A nanobody against a bacterial universal stress protein

A glutamine on one helix of the target, a bacterial universal stress protein, lay where the second and third binding loops (CDR2 and CDR3) of the starting nanobody converged. All structures and binding effects described here were predicted by computer, and none was measured.

Target sequence: MIKTILIPTDGSAYSRYAVEYAVDLCAALKADLVLVSVVDVRFDMYDVYSEFHSPVRIEEVIREQMSKALDKQAAEIQGREIKVRKILKVGDVINEILTVVKEEGIDLIVIGTHGRKGVSRFLLGSTTEKLVRSAPCPVLTVRPPEEK

Starting nanobody: QVQLVESGGGPVEAGGSLRLSCAASGRTEDVDIMAWFRQAPGKEREFLSVLFWDVDKASIADSVKGRFTMSRDPAKITVYLQMNGLKPEDTAVYYCAAREFNGGSGLGRRSGYDDWGQGTQVTVSS

Predicted starting complex, target first:
Amino acid sequence: MIKTILIPTDGSAYSRYAVEYAVDLCAALKADLVLVSVVDVRFDMYDVYSEFHSPVRIEEVIREQMSKALDKQAAEIQGREIKVRKILKVGDVINEILTVVKEEGIDLIVIGTHGRKGVSRFLLGSTTEKLVRSAPCPVLTVRPPEEK
Amino acid sequence: QVQLVESGGGPVEAGGSLRLSCAASGRTEDVDIMAWFRQAPGKEREFLSVLFWDVDKASIADSVKGRFTMSRDPAKITVYLQMNGLKPEDTAVYYCAAREFNGGSGLGRRSGYDDWGQGTQVTVSS
């Protein structure tokens, strides 16, 4: 029934608990994993210029950085006997994730409940809430492990 | 947590140059992006530059374009701000900041960065 699982990731160490859960679940279910990262280049980039890189050039740099982060994360899981695909999108986080769900036939989304550094009130908590409301497939939320 | 220590500030004559350094220590494996900001008395903290570590690319704010450049030393997790053609208006406390990469949101804002140095004073006399 569940053949393909999507896990949105920003490639950071902070997101690893949810990625590891998704990997374990894929191994148990014999499902394929799709790692998705979305580069959300907002208008607040108008505060950022360099030796006169246009907004298009800073977006390219950010995309390149995200691609390298995604490659590292995928490489960390290569030995886990599951098929892993990497997808990088540029755009609105929610819309791009939902597009991938549709295009790749995703059966389940796995996503963490906490954002970067565990500050859920400002970051990924909002994304998780929106995905739960909008996704055309089940969404499994993962809490971070308890700290001692 | 990442500790950031700025150095290289001080008094300088108008038209002069300074090179600021910011050394990172602690859990530096999570440092993907480093930035420079400054804050003049009574003003909001102003974004100056950002460096994306893994791709070794920097972006500089328009207000200091052509005068300031940002670079890194990969051997020591250190970034630099080379400031040329200094003006009295450049007098401020200069801050180094760092964060993980999780997309481009907030790169030009104080709230987009997790770790900050204590700052180094630059005073440009006329």

Numbering runs sequentially along each chain, without an antibody scheme. The glutamine was target Gln65. Every substitution was in the binder, and each variant was built on and compared with the template, the best design up to that point.

The first variant had tyrosine in place of Val55, a CDR2 residue that lay against target Glu64 and Lys68. It ranked lower than the template. No reliable pose emerged, so crowding of the helix by the larger ring was only a guess.

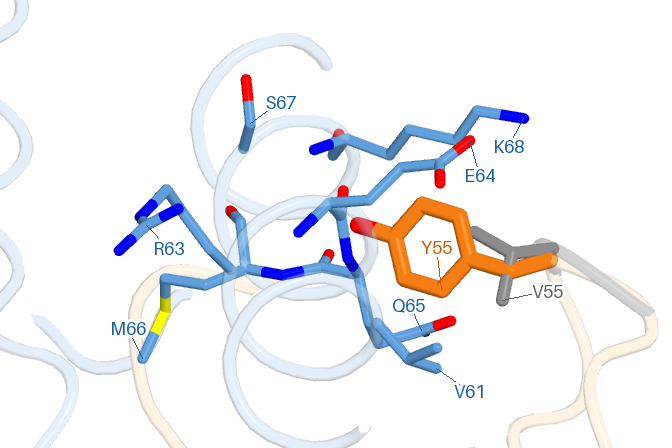
Tyrosine in place of Val55, overlaid on the earlier pose near target Glu64 and Lys68, with the old side chain gray, the new orange and target residues blue. Here and below, any dashes link polar atoms that lie close in one sampled model; the discussion ignores those that don't recur across predictions.

Asparagine in place of the same Val55 came with histidine in place of Gly104, a CDR3 residue with no stable target contact. The pair was inferior by the score. The complex was again too uncertain to read, and neither substitution could be singled out.

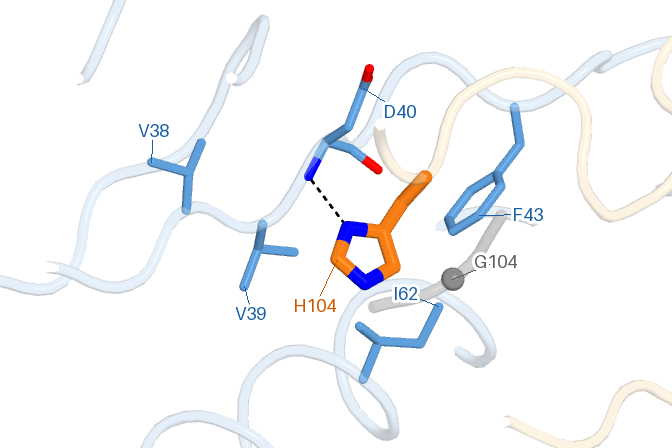
Histidine in place of Gly104, near target Asp40, Phe43 and Ile62.

In CDR1, asparagine went in place of Asp32, which only grazed target Gln65. This variant ranked far higher and became the template. Asn32 still only grazed Gln65, but the pose shifted. Binder Arg99 met target Arg116 and binder Glu100 hydrogen-bonded to the backbone of target Ala13, while binder Asp54 lost a backbone bond to target Lys68. Since the two side chains are similar in shape, removing the negative charge was the likely benefit, although the local contacts did not show why.

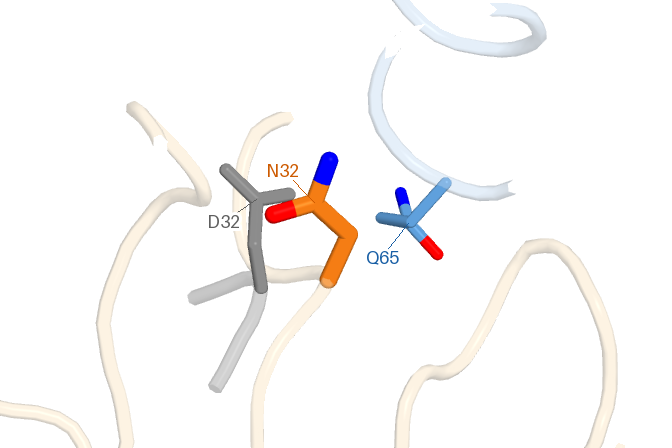
Asparagine in place of Asp32, beside target Gln65.

Arginine in place of binder Phe52 was combined with tyrosine in place of Glu100. The CDR2 phenylalanine had covered target Ile58, Val61, Ile62 and Gln65, and the CDR3 glutamate had touched target Ser12 and Ala13. The result was far inferior by the score, with no dependable pose. A charge on that largely hydrophobic patch was a plausible cause, but the loss of Glu100's hydrogen bond could also have mattered.

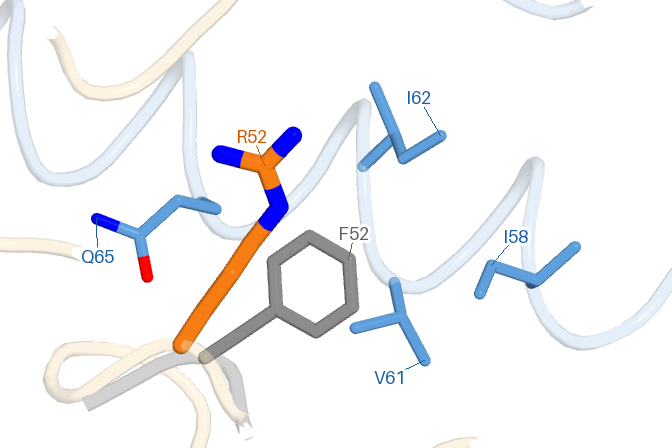
Arginine in place of binder Phe52, overlaid on the earlier pose near target Ile58, Val61, Ile62 and Gln65.

The next variant carried proline in place of Gly104, now skimming target Asp44 and Ile62, and tyrosine in place of Ser105, which shared a backbone hydrogen bond with Asp44. It ranked about level, and the template stayed. Pro104 packed against target Met45 and Ile62, whereas Tyr105 held no lasting contact, so new packing may have offset the lost bond.

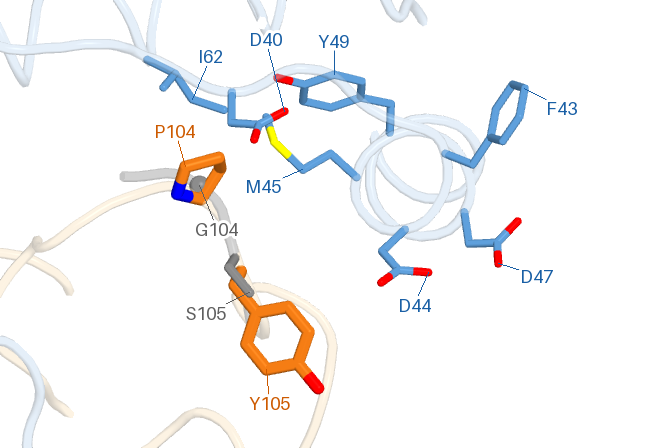
Proline in place of Gly104 and tyrosine in place of Ser105, near target Asp44, Met45 and Ile62.

Tryptophan in place of Lys57 accompanied phenylalanine in place of Arg109. The CDR2 lysine had touched target Val61 and formed a salt bridge with Glu64, and the CDR3 arginine had formed one with target Asp47. This design ranked far lower. In a shifted pose, Trp57 reached target Tyr49, His53 and Val61, and Phe109 reached Met45. Aromatic packing apparently did not compensate for the lost charge pairs, though the cost of each was unknown.

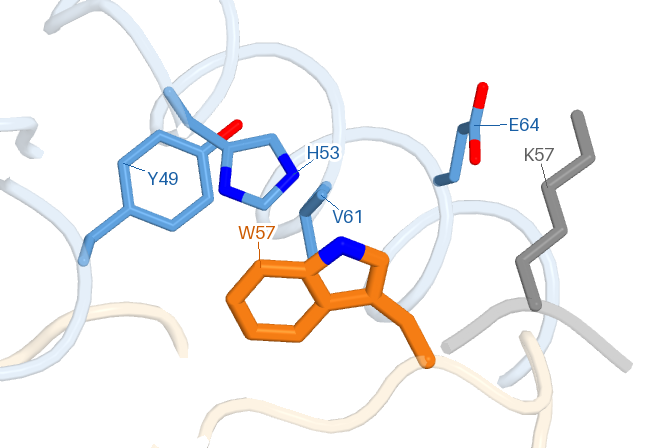
Tryptophan in place of Lys57, near target Tyr49, His53, Val61 and Glu64.

Tyrosine was tried in place of Gly103, which brushed target Asp44 and Met66 from CDR3. By the score it was far inferior. No trustworthy pose was found; the loop may have needed glycine's small size or flexibility.

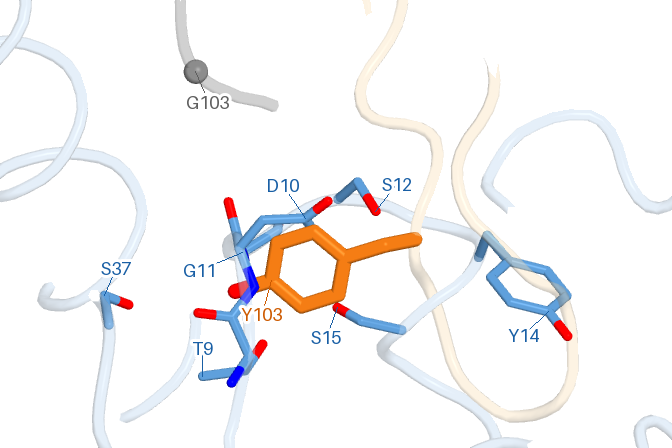
Tyrosine in place of Gly103, overlaid on the earlier pose near target Asp10, Gly11 and Ser12.

Another variant had arginine in place of Gly104, the glycine lightly touching target Asp44 and Ile62. It ranked far lower. Arg104 scarcely reached target Phe43, and binder Gly106 lost its backbone bond to target Asp47. Since proline had been tolerated here alongside Tyr105, the length or charge of arginine seemed a likelier problem than the loss of glycine.

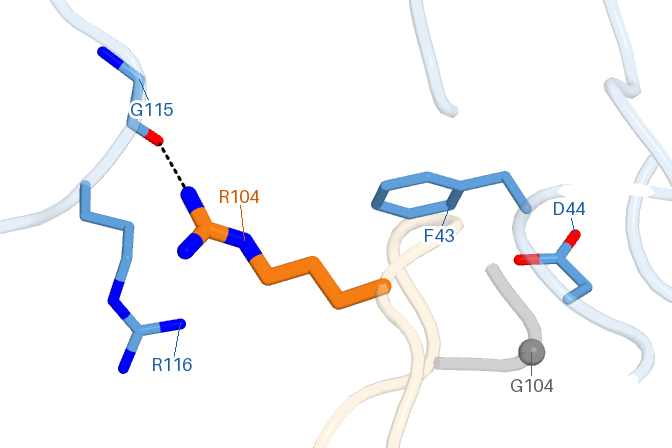
Arginine in place of Gly104, with the old binder overlaid on the new pose near target Phe43 and Asp44.

Asparagine went in place of Ser59, a CDR2 residue resting on the target's Phe52. The ranking was essentially unchanged, and the substitution was not kept. Asn59 also reached target Ile58, but a polar amide probably gained little from these hydrophobic neighbours.

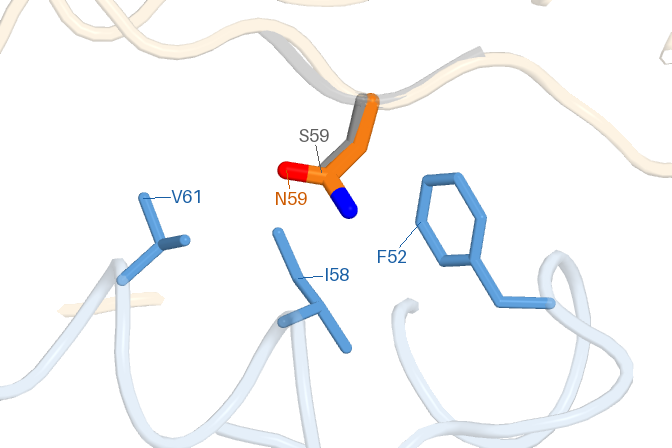
Asparagine in place of Ser59, near target Phe52, Ile58 and Val61.

Glutamine was put in place of Leu107, a CDR3 residue in faint contact with target Asp47 and Ile62. The variant proved far inferior by the score and lacked a credible pose. The leucine's slight contacts did not explain this; it may have supported the loop's shape.

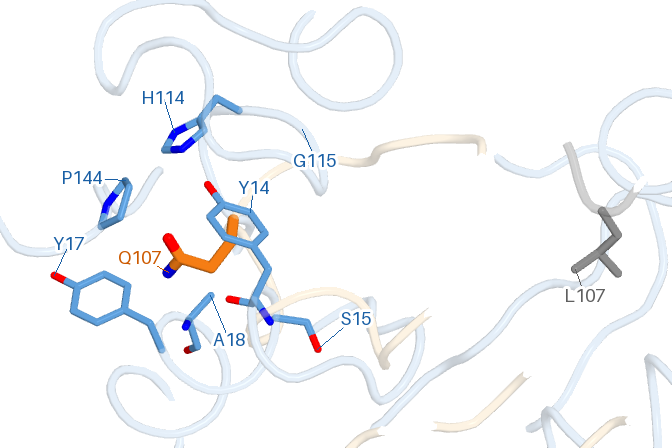
Glutamine in place of Leu107, overlaid on the earlier pose near target Tyr14, Tyr17 and His114.

Proline in place of Asn102, which lay on target Asp10 and Arg116, was paired with alanine in place of Gly106, whose backbone bonded to target Asp47. The pair ranked about even and was set aside. Pro102 packed against target Gly11, Met66 and Ala69, and Ala106 kept the backbone bond. Binder Asp54 lost its side-chain bond to target Gln65, so gains and losses may have cancelled.

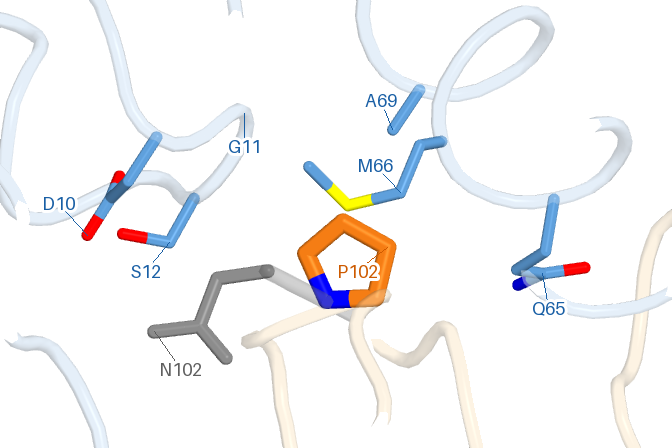
Proline in place of Asn102, with the old binder overlaid on the new pose near target Gly11, Met66 and Ala69.

In CDR2, isoleucine went in place of Asp54, which hydrogen-bonded to target Gln65 through side chain and backbone and touched Lys68. It was superior by the score and became the template, with Asn32 retained. Ile54 kept the backbone bond and packed against target Gln65, Lys68 and Ala69. As the pose shifted, binder Asn32 and Val55 gained backbone bonds to Gln65. A nonpolar side chain probably suited the alanine and the lysine's hydrocarbon stem better than a carboxylate did.

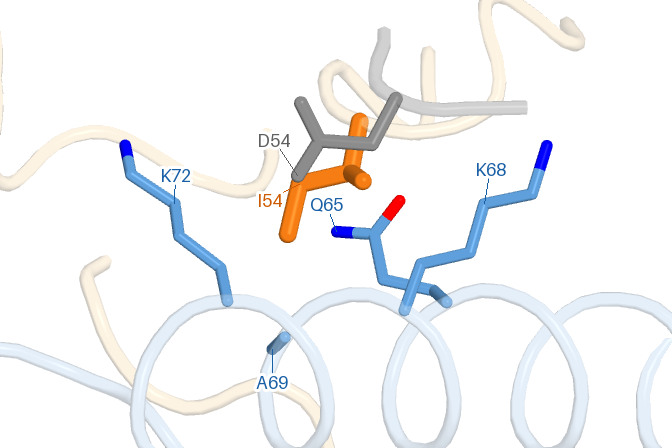
Isoleucine in place of Asp54, near target Gln65, Lys68 and Ala69.

Aspartate in place of Asn32, now making that backbone bond, came with threonine in place of Trp53, a CDR2 residue at the fringe of target Gln65. The combination ranked far lower. Both positions kept their contacts, but the pose moved, and binder Asp30 lost a salt bridge with target Arg16. This fitted the earlier preference for a neutral residue 32, although removing the tryptophan could also have unsettled CDR2.

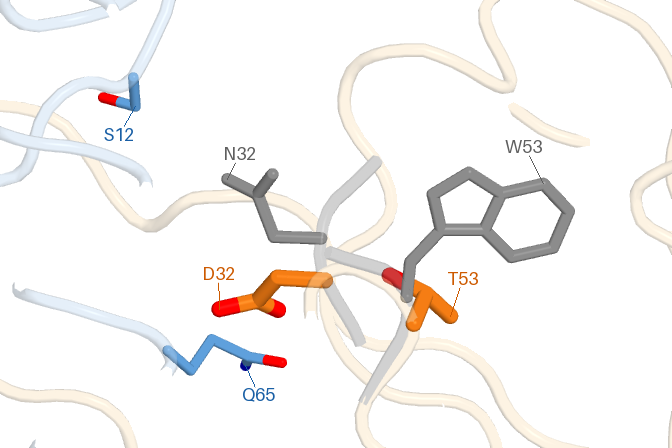
Aspartate in place of Asn32 and threonine in place of Trp53, near target Ser12 and Gln65.

Tyrosine was tried in place of Asn102, which by then hydrogen-bonded to target Gln65 and the Asp10 backbone and touched Met66. The score did not separate it from the template, which stayed. Tyr102 added bonds to target Thr9 and Ser37 and packing against Gly11 and Ala69, while binder Val55 lost its backbone bond to Gln65. The richer contacts brought no net predicted gain, for no clear reason.

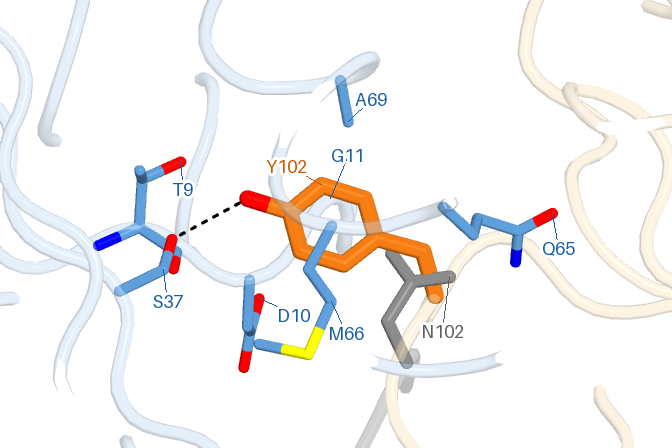
Tyrosine in place of Asn102, near target Thr9, Asp10, Ser37 and Gln65.

Methionine in place of Ser59, still on target Phe52, was combined with valine in place of Gly108, a CDR3 residue without a steady partner. This variant ranked higher, and both substitutions entered the template. Met59 packed against target Phe52 and Ile58, and Val108 against target Val48 and Phe52. Asparagine at 59 had reached the same residues without benefit, which suggested that hydrophobic cover mattered, though either substitution might have supplied the gain.

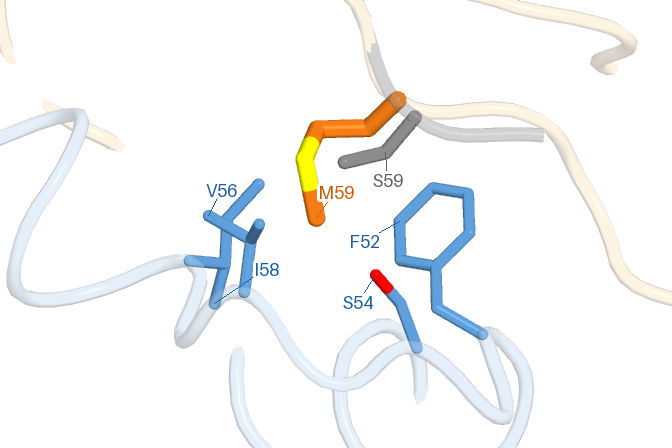
Methionine in place of Ser59, near target Phe52, Val56 and Ile58.

Tryptophan went in place of Asp114, a CDR3 residue just brushing target Lys117. The outcome was inferior by the score. Trp114 hydrogen-bonded to target Asp47 and packed against it and Val48, but in a shifted pose that cost binder Ile54 its contact with target Ala69 and binder Val55 its bond to Gln65. The ring seemed to gain its contacts at the expense of CDR2.

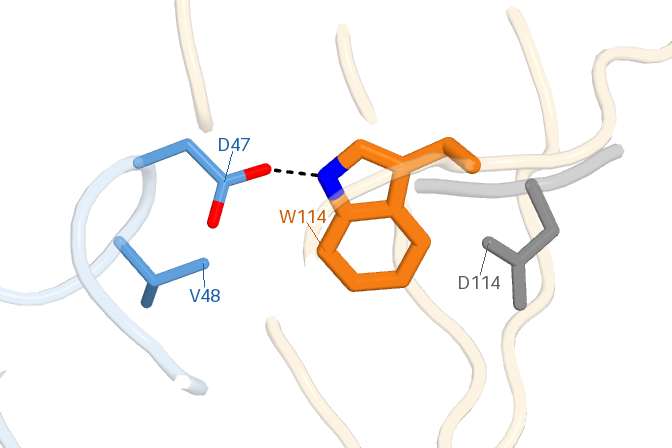
Tryptophan in place of Asp114, with the old binder overlaid on the new pose near target Asp47 and Val48.

Proline was put in place of Val55, which packed against target Glu64, Gln65 and Lys68 and had a backbone bond to Gln65. It ranked far lower. The pose shifted, Pro55 hardly touched the helix, and binder Asn32 and Ile54 also lost contacts there. Proline constrains the backbone and has no amide hydrogen, either of which could have disrupted the fit around Gln65.

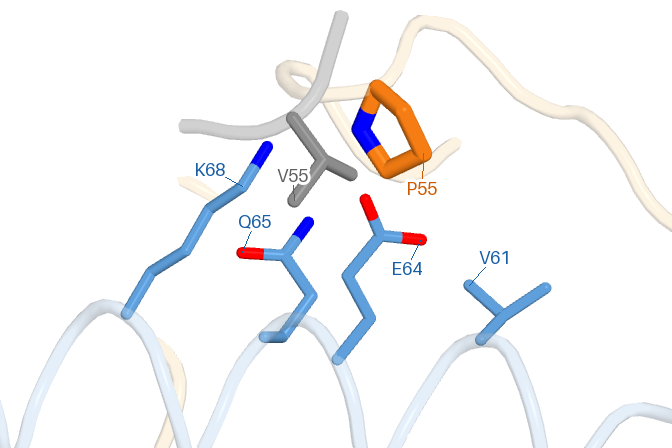
Proline in place of Val55, near target Val61, Glu64, Gln65 and Lys68.

In CDR3, lysine in place of Arg99, whose positive charge lay near target Arg116, came with glutamate in place of Phe101, which rested on target Asp10 and Arg116. The variant roughly tied with the template and was not adopted. Lys99 had no persistent contact, while Glu101 touched target Tyr14 and formed a salt bridge with Arg116. Better charge matching may have been offset by losing the ring and binder Gly112's backbone bond to Arg116.

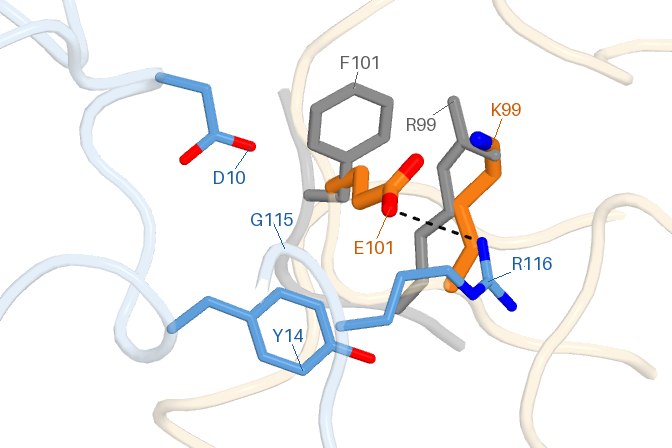
Lysine in place of Arg99 and glutamate in place of Phe101, near target Asp10, Tyr14 and Arg116.

The best design overall carried Asn32, Ile54, Met59 and Val108. It ranked far higher than the starting nanobody, and its interface was predicted with confidence.

Final nanobody: QVQLVESGGGPVEAGGSLRLSCAASGRTEDVNIMAWFRQAPGKEREFLSVLFWIVDKAMIADSVKGRFTMSRDPAKITVYLQMNGLKPEDTAVYYCAAREFNGGSGLVRRSGYDDWGQGTQVTVSS

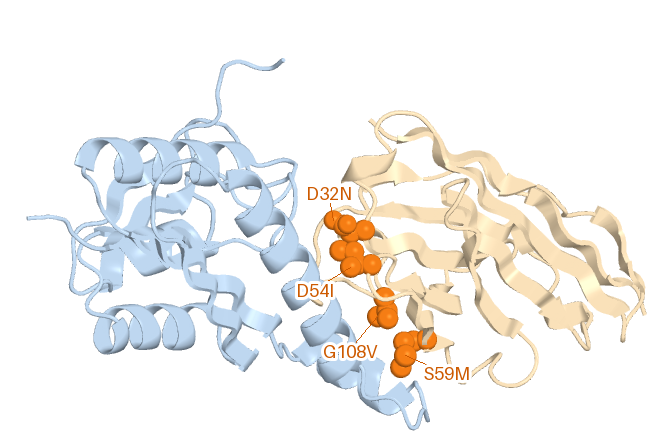
The final complex, with the target pale blue, the binder pale orange and side chains that differ from the start as orange spheres.

The predictions favored a binder centred on target Gln65, with backbone hydrogen bonds from binder positions 32, 54 and 55 and a side-chain bond from Asn102. They preferred neutral asparagine at 32 and branched nonpolar residues at 54 and 55. Binder Phe52 covered target Ile58, Val61 and Ile62, and hydrophobic residues at 59 and 108, tested together, covered target Val48, Phe52 and Ile58. Positive charge seemed worth keeping at 57 and 109, as did leucine at 107, while 102 tolerated quite different side chains.

The predictions disfavored tyrosine or proline at binder position 55, tyrosine at 103, arginine at 104, glutamine at 107 and tryptophan at 114. Less certainly, because the evidence came from a pair, they argued against charge at binder position 52. Extra contacts alone were a poor guide to predicted binding, especially when they disturbed the fit around target Gln65.